# Substitutions in a minibinder against the L,D-transpeptidase YkuD

The surface this binder covers is made of strands, neighbouring loops and short helical stretches, and it includes the beginning of the target chain. It offers a mixture of nonpolar side chains, charged groups and exposed backbone. The target is the L,D-transpeptidase YkuD from Verrucomicrobiota, possibly just one domain of it.

Target sequence: MSFDPRHLSPLPSIPEGIWFHVSIWEQKVRVLRHQEPIWEALVSTALLGCGEEPESHRTPRGWHFVCEKIGEGAPLGTEFRGRRPTGFLWTPDAPFFEESLILTRILWLAGMEPRNLTTRERHIYFHGTNREDAIGKPMSKGCICLRNEEMVELFEFASVGTRVLIEEGGRLL

The binder is a helical miniprotein of 73 residues.

Starting sequence: SEEEELKREFEELQKKIADNLRNGKYEDAVDVFLELKDKFDLTIEEAFTVLFRVRDLYGLADSKVQYIIDKFA

Computed backbone of the complex, before any changes:
């Protein structure tokens, strides 16, 4: 067995504080305090399903944490590129644009398990999207997209270090 | 073996970080955090992964790790 200090000991299965659960099957994110769900929203995860391979365009499974929060105080619909505001402000009245924009807020994820240690460098985020029409069904290239107003709400629950579980199956959790 | 020794040293440093944080010895915890980062040739991002694992393994409140986050943010 190779030694990797980032996953040497098992993690508790239920965090004590605030944590997030993403069910790919349900296309839903929940915020929990220990075992109590306190908020939920529909999401759009990867069109191609789950996967941890670099450049697979799949949503990675397993335990993650929020490694950075970007967009504090930005207006709803603020577009980001390279994690910096572009100056463009999307509104629901904008013409349809098929490509999902990174809007409103970014919660950048880092993996905590051997299978998903590449998540951060793959730039997997929670973020708002112009494709609010697709929320509730898989559409993304790996990120976890939300409606913009709900993305603001999710952002307020997160801190750097908030644990995030992403699961493929899901109606049982 | 060398791998078993490295694992033991890693676990000892993790415990030392946790003990210092629990006791409010935050500057000492930073010193051990940096010692662990250097010893195992970790990037700062990798070291944060270890920090959050230490928090969770040792049942530390989020506030206990905040000093280290703020120091390197």
């Amino acid at each position: 067995m190779s030694f990797d200090p980032r996953h040497l000991s098992p993690l508790p299965s239920i965090p004590e504080g605030i944590w997030f659960h993403v069910s790919i099957w349900e296309q839903k994110v929940r915020v929990l305090r220990h075992q109590e769900p306190i908020w939920e929203a529909l999401v759009s995860t990867a069109l191609l399903g789950c996967g941890e391979e670099p450049e697979s365009h799949r949503t990675p499974r397993g335990w993650h944490f929020v490694c950075e929060k970007i967009g504090e105080g930005a207006p709803l619909g603020t577009e980001f590129r390279g994690r910096r505001p572009t100056g463009f402000l999307w509104t629901p009245d904008a013409p349809f644009f098929e490509e999902s924009l990174i809007l409103t807020r970014i919660l950048w994820l880092a993996g905590m398990e051997p299978r998903n240690l590449t998540t951060r460098e793959r730039h997997i985020y929670f973020h708002g999207t112009n494709r609010e029409d697709a929320i509730g069904k898989p559409m993304s290239k790996g990120c976890i997209c939300l409606r913009n107003e709900e993305m603001v709400e999710l952002f307020e629950f997160a801190s750097v270090g908030t644990r995030v579980l992403i699961e493929e199956g899901g109606r049982l959790l | 073996s060398e791998e078993e020794e490295l694992k033991r040293e890693f676990e000892e440093l993790q415990k030392k970080i946790a003990d210092n944080l629990r006791n409010g010895k935050y500057e000492d915890a930073v010193d051990v955090f940096l010692e662990l980062k250097d010893k195992f040739d970790l990037t700062i991002e990798e070291a944060f992964t270890v920090l959050f694992r230490v928090r969770d393994l040792y049942g530390l409140a989020d506030s206990k790790v905040q000093y280290i986050i703020d120091k390197f943010a």

Nothing here comes from experiment: all structures and binding effects are computational predictions.

At the start, the binder makes its steady contacts through helix 3. That helix lies against target residues Ser9, Leu11, Phe65, Met112, Arg120, Val160, Gly161 and Arg163. Each step makes one substitution in the best design so far and is judged against that design.

## Step 1: Asp56Gln

Note on Asp56Gln: predicted binding goes down sharply. Binder Asp56, in helix 3, rests against target Arg163 and forms a salt bridge with it. Glutamine can make hydrogen bonds but has no negative charge, and the variant cannot be placed reliably on the target. Loss of the charge pair is the likely cause. The starting design stays.

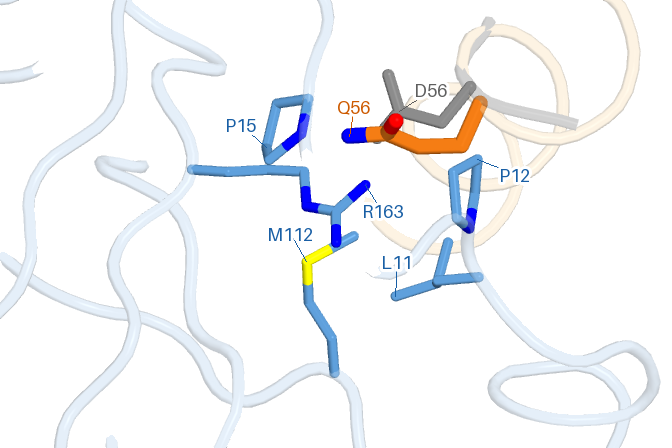
Asp56Gln laid onto the earlier pose, with the old side chain gray, the new one orange, and target residues including Leu11, Met112 and Arg163 blue. The close-ups each come from a single predicted structure, whose polar contacts are dashed; the text counts only contacts that most of the models share.

## Step 2: Arg53His

When introduced into this binder, Arg53His greatly impairs predicted binding. Arg53, in helix 3, hydrogen-bonds to the backbone of target Ser9 and Met112 while lying against Leu11. Histidine touches target Leu8 and Leu11 but makes neither bond. Its shorter side chain probably cannot reach those backbone groups, so arginine is kept.

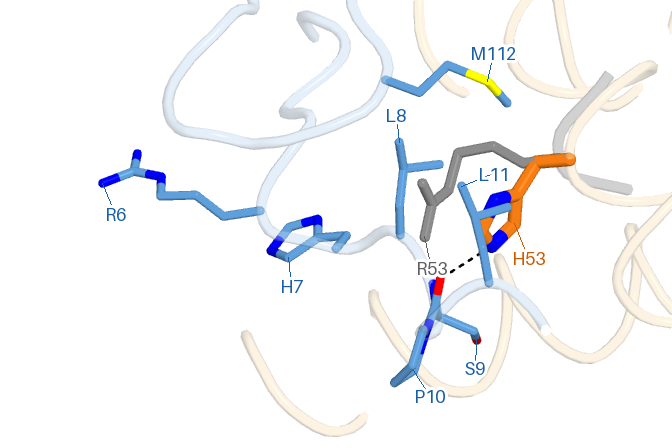
Arg53His beside target Leu8, Ser9, Leu11 and Met112.

## Step 3: Asp56Phe

Modelled engagement of the target by the Asp56Phe variant wanes severely. An aromatic ring replaces the carboxylate that pairs with target Arg163, and no dependable bound arrangement emerges. Both a polar and a nonpolar neutral residue fare badly here, which suggests that the charge itself matters. Asp56 remains.

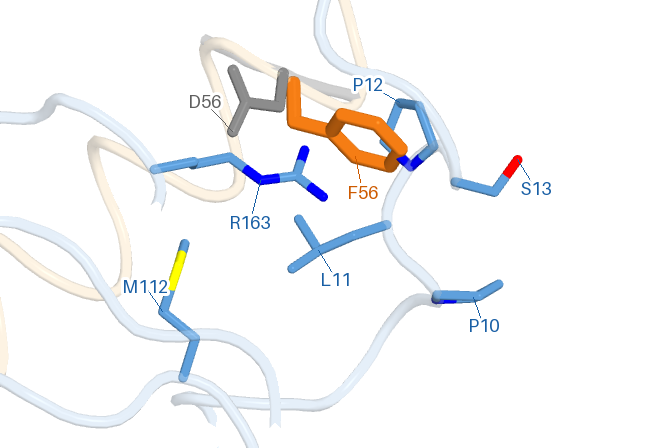
Asp56Phe laid onto the earlier pose, near target Leu11, Ser13, Met112 and Arg163.

## Step 4: Gln14Asn

Note on Gln14Asn: computed binding goes down. Neither amide at this helix 1 position holds a steady contact with the target. Elsewhere, binder Leu57 loses touch with target Ser9, but the contacts do not show why a shorter residue 14 should cause that. The substitution is dropped.

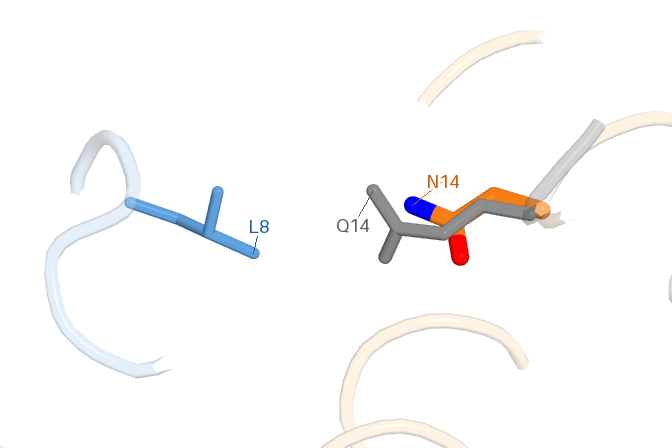
Gln14Asn with target Leu8.

## Step 5: Phe40Ile

In this binder, Phe40Ile is predicted to impair binding severely. Phe40, in helix 2, only grazes target Phe3, yet with isoleucine the binder's position becomes uncertain. So light a contact hardly explains the loss. The ring may also support the binder's own fold, and it is retained.

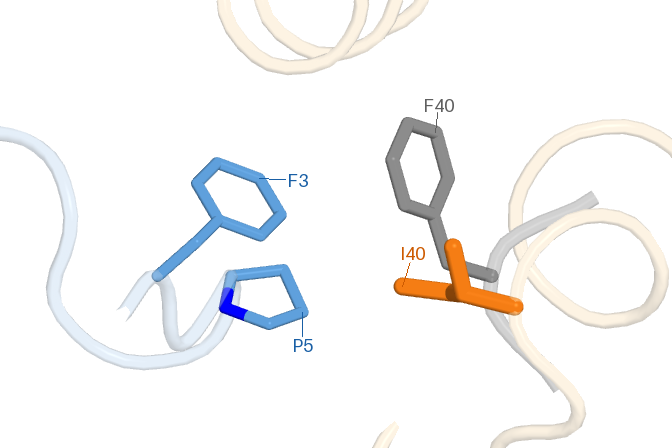
Phe40Ile laid onto the earlier pose, beside target Phe3 and Pro5.

## Step 6: Phe10Met

Predicted engagement by the Phe10Met variant wanes. Phe10, in helix 1, brushes target Phe3, whereas methionine brushes target His7. Binder Leu57 also parts from target Ser9. A flexible chain may fill this space less well than a ring, though these faint contacts leave the reason open. Phe10 stays.

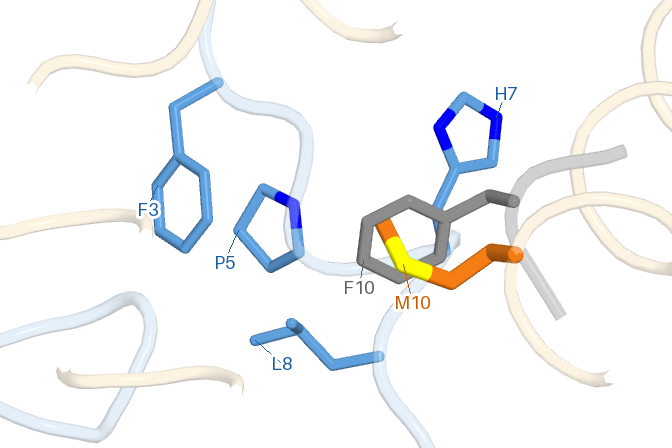
Phe10Met among target Phe3, Pro5, His7 and Leu8.

## Step 7: Phe52Tyr

Note on Phe52Tyr: modelled binding goes down. Phe52, in helix 3, nestles against target Phe65, Val160 and Gly161. Tyrosine instead meets Met112 and Arg163 and hydrogen-bonds to the Gly161 backbone, and the binder shifts.

Binder Glu3, Phe40 and Leu42 gain contacts near the start of the target chain. However, binder Thr49 leaves target Phe65, and binder Arg53 and Arg55 lose their bonds to the backbone of target Met112 and Gly161, respectively. Accommodating the hydroxyl seems to cost more than its new bond returns, and phenylalanine is kept.

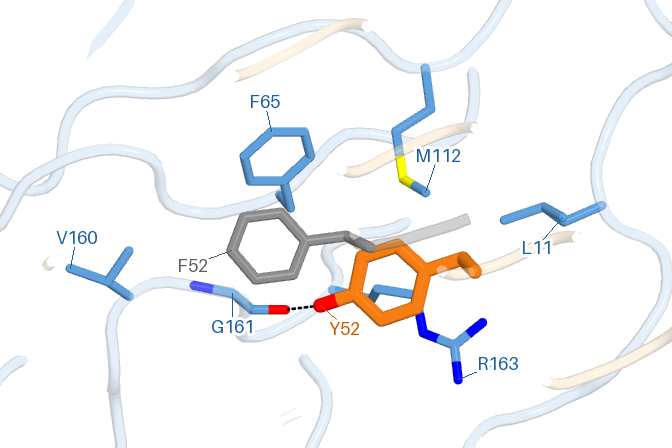
Phe52Tyr with target Phe65, Met112, Val160, Gly161 and Arg163.

## Step 8: Phe10Ile

When introduced into this binder, Phe10Ile has essentially no effect on predicted binding. A faint contact with target Phe3 gives way to faint ones with His7 and Leu8. Binder Phe48 and Val50 pick up target Phe65 and Leu8, while binder Thr49 and Leu57 release Phe65 and Ser9.

These gains may offset the losses, a compensation not seen with methionine. The starting design is still the best design so far.

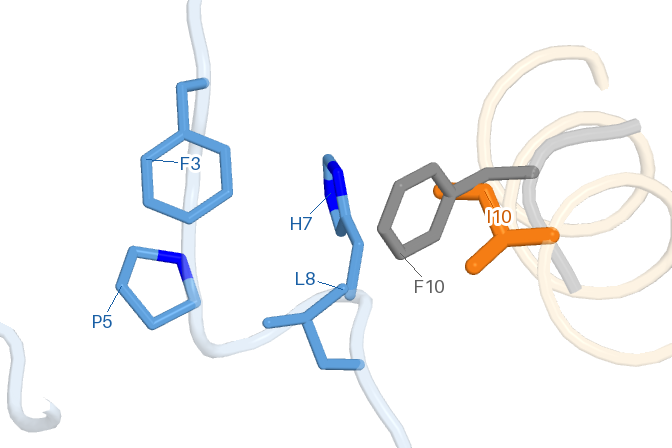
Phe10Ile among target Phe3, Pro5, His7 and Leu8.

## Step 9: Glu45Tyr

Computed engagement of the target by the Glu45Tyr variant intensifies greatly. Glu45, in helix 3, forms a salt bridge with target Arg120. Tyrosine gives up that pairing but still lies against Arg120, and it also reaches target Phe65 and Cys67. A broad ring plausibly suits this partly nonpolar patch better than a carboxylate does.

The binder also resettles, bringing its Leu6, Phe40 and Leu42 onto target Phe3, Pro5 and Arg6, respectively. Binder Thr49 leaves target Phe65, Phe52 leaves target Val160, and Arg53 loses its bond to target Met112. The gain may owe something to this whole rearrangement. The variant becomes the best design so far.

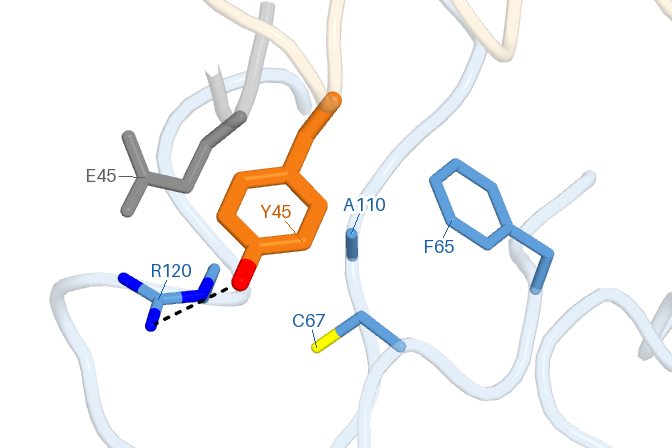
Glu45Tyr beside target Phe65, Cys67, Ala110 and Arg120.

## Step 10: Ile69Thr

Note on Ile69Thr: predicted binding drops steeply. Both residues, in helix 4, touch target Val160, but threonine is smaller and more polar, probably a poorer partner for valine.

The effects spread, with binder Leu42, Tyr45 and Thr49 losing target Arg6, Phe65 and Met112, respectively. New contacts from binder Phe52 to target Val160 and from binder Arg55 to the target Gly161 backbone apparently do not compensate. Ile69 stays.

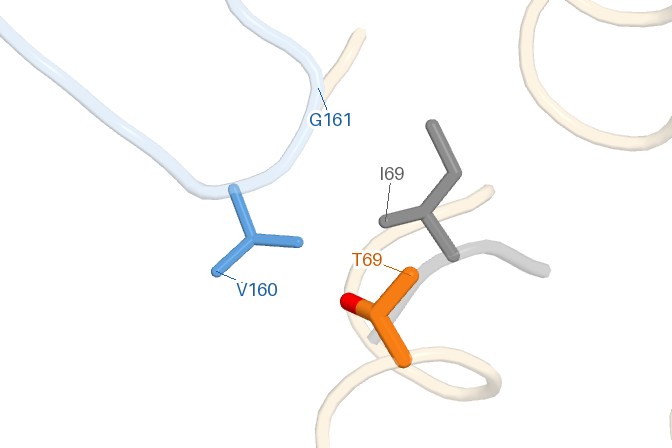
Ile69Thr next to target Val160 and Gly161.

## Step 11: Phe48Leu

Placed in this binder, Phe48Leu impairs modelled binding. Phe48, in helix 3, now leans on target Phe65. Leucine keeps that contact, and binder Ile69 even gains one with target Gly161, so the contacts alone do not explain the decline. The larger aromatic side chain may simply fit Phe65 better, and it is kept.

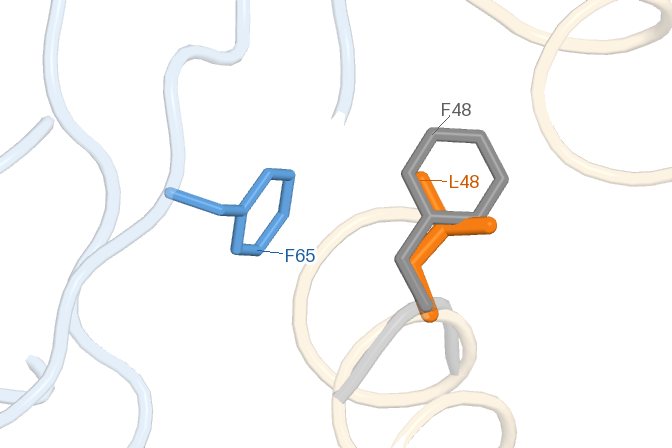
Phe48Leu with target Phe65.

## Step 12: Leu6Glu

Predicted engagement by the Leu6Glu variant persists about unchanged. Leu6, in helix 1, sits against target Phe3, while glutamate hydrogen-bonds to that residue's backbone. One interaction appears to replace another of similar worth. The substitution is not carried forward.

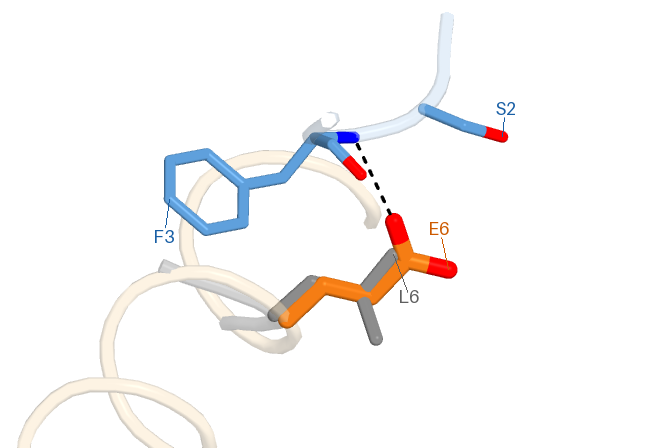
Leu6Glu beside target Ser2 and Phe3.

## Step 13: Arg55Ser

Note on Arg55Ser: predicted binding goes up. In the current pose, Arg55 of helix 3 forms a salt bridge with target Glu16 but also sits close to the positive charge of target Arg163. Serine makes no lasting contact with the target.

Relief of that repulsion probably outweighs the lost bridge, especially as Arg163 is the partner of binder Asp56. The best design so far now carries both Tyr45 and Ser55.

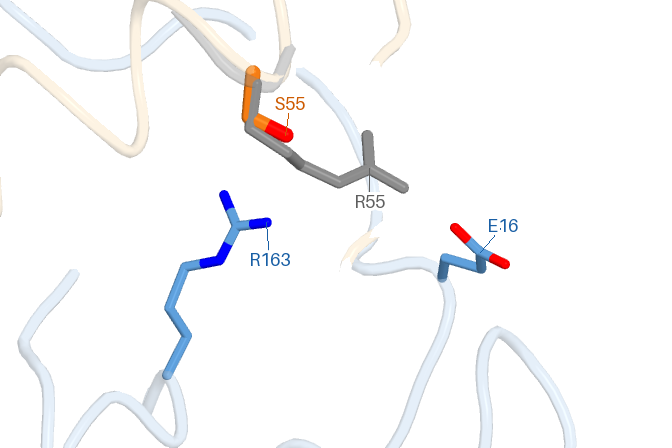
Arg55Ser with target Glu16 and Arg163.

## Step 14: Leu6Glu

Introduced into the binder that carries Ser55, Leu6Glu has no appreciable effect on computed binding. Nonpolar contact with target Phe3 is again exchanged for a hydrogen bond to its backbone. The position seems to accept either chemistry in both backgrounds, and Leu6 remains.

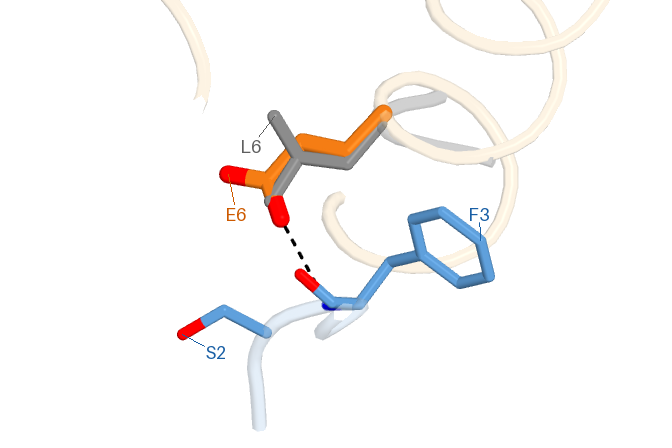
Leu6Glu in the Ser55 design, beside target Ser2 and Phe3.

## Step 15: Arg53Lys

Modelled engagement by the Arg53Lys variant wanes. Binder Arg53 now stretches along target Leu8 and Leu11 and bonds to the Ser9 backbone, whereas lysine only skims Ser9. Binder Asp56 gains a bond to the target Ser13 backbone but loses its bridge to Arg163, and both it and binder Leu57 leave target Leu11.

Lysine preserves the charge, so this result and the histidine one point to arginine's reach and flat, hydrogen-bonding guanidinium group. Arg53 stays.

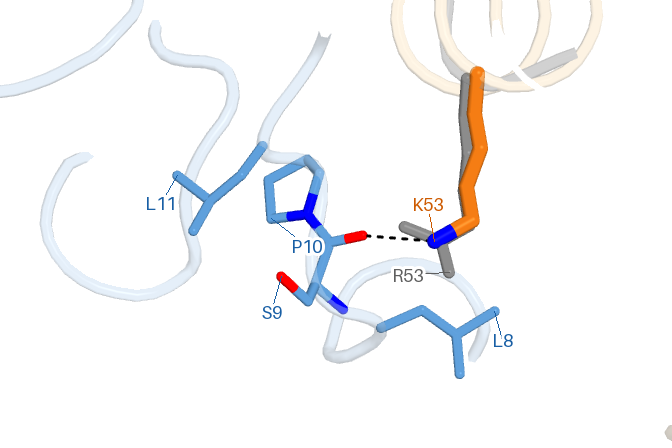
Arg53Lys along target Leu8, Ser9, Pro10 and Leu11.

## Step 16: Lys7Glu

Note on Lys7Glu: predicted binding stays about where it is. Both residues, in helix 1, lie against target Phe3. The contact probably uses the carbon portion of the side chain, which would explain why reversing the charge matters little. Lys7 is retained.

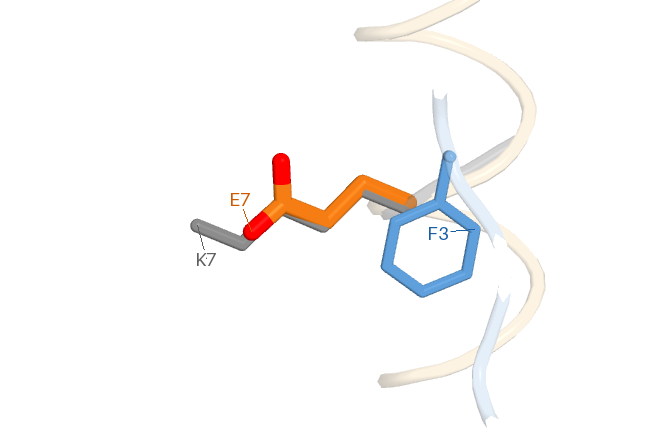
Lys7Glu beside target Phe3.

## The final design

The best design overall carries Glu45Tyr and Arg55Ser. It is predicted to bind far better than the starting design, and its interface is modelled with confidence.

Final sequence: SEEEELKREFEELQKKIADNLRNGKYEDAVDVFLELKDKFDLTIYEAFTVLFRVSDLYGLADSKVQYIIDKFA

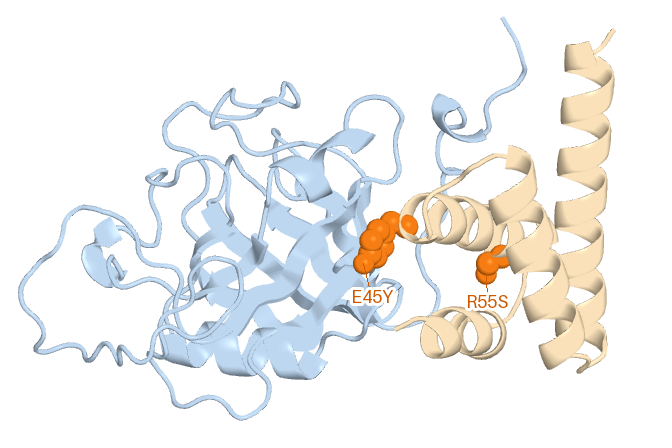
The whole final complex, with the target pale blue, the binder pale orange, and the changed side chains, Tyr45 and Ser55, as orange spheres.

## What this target wants from a binder

The predictions favor an interface centred on helix 3, with aromatic side chains around target Phe65: tyrosine at binder position 45 and phenylalanine at 48 and 52. Further along, they favor aspartate at 56 to pair with target Arg163, and arginine at 53 to bond to the target Ser9 backbone. At 55, small, neutral serine is preferred to arginine.

Around this centre, the predictions favor isoleucine at 69 against target Val160, and phenylalanine at 40 near target Phe3 and Pro5. Helix 1 is more tolerant, accepting glutamate at 6 or 7 and isoleucine at 10, although methionine at 10 and asparagine at 14 are disfavored.

The changes to avoid, by these predictions, are neutralizing Asp56, shortening Arg53, adding a hydroxyl to Phe52, shrinking the nonpolar residues at 40, 48 and 69, and placing a positive charge close to target Arg163.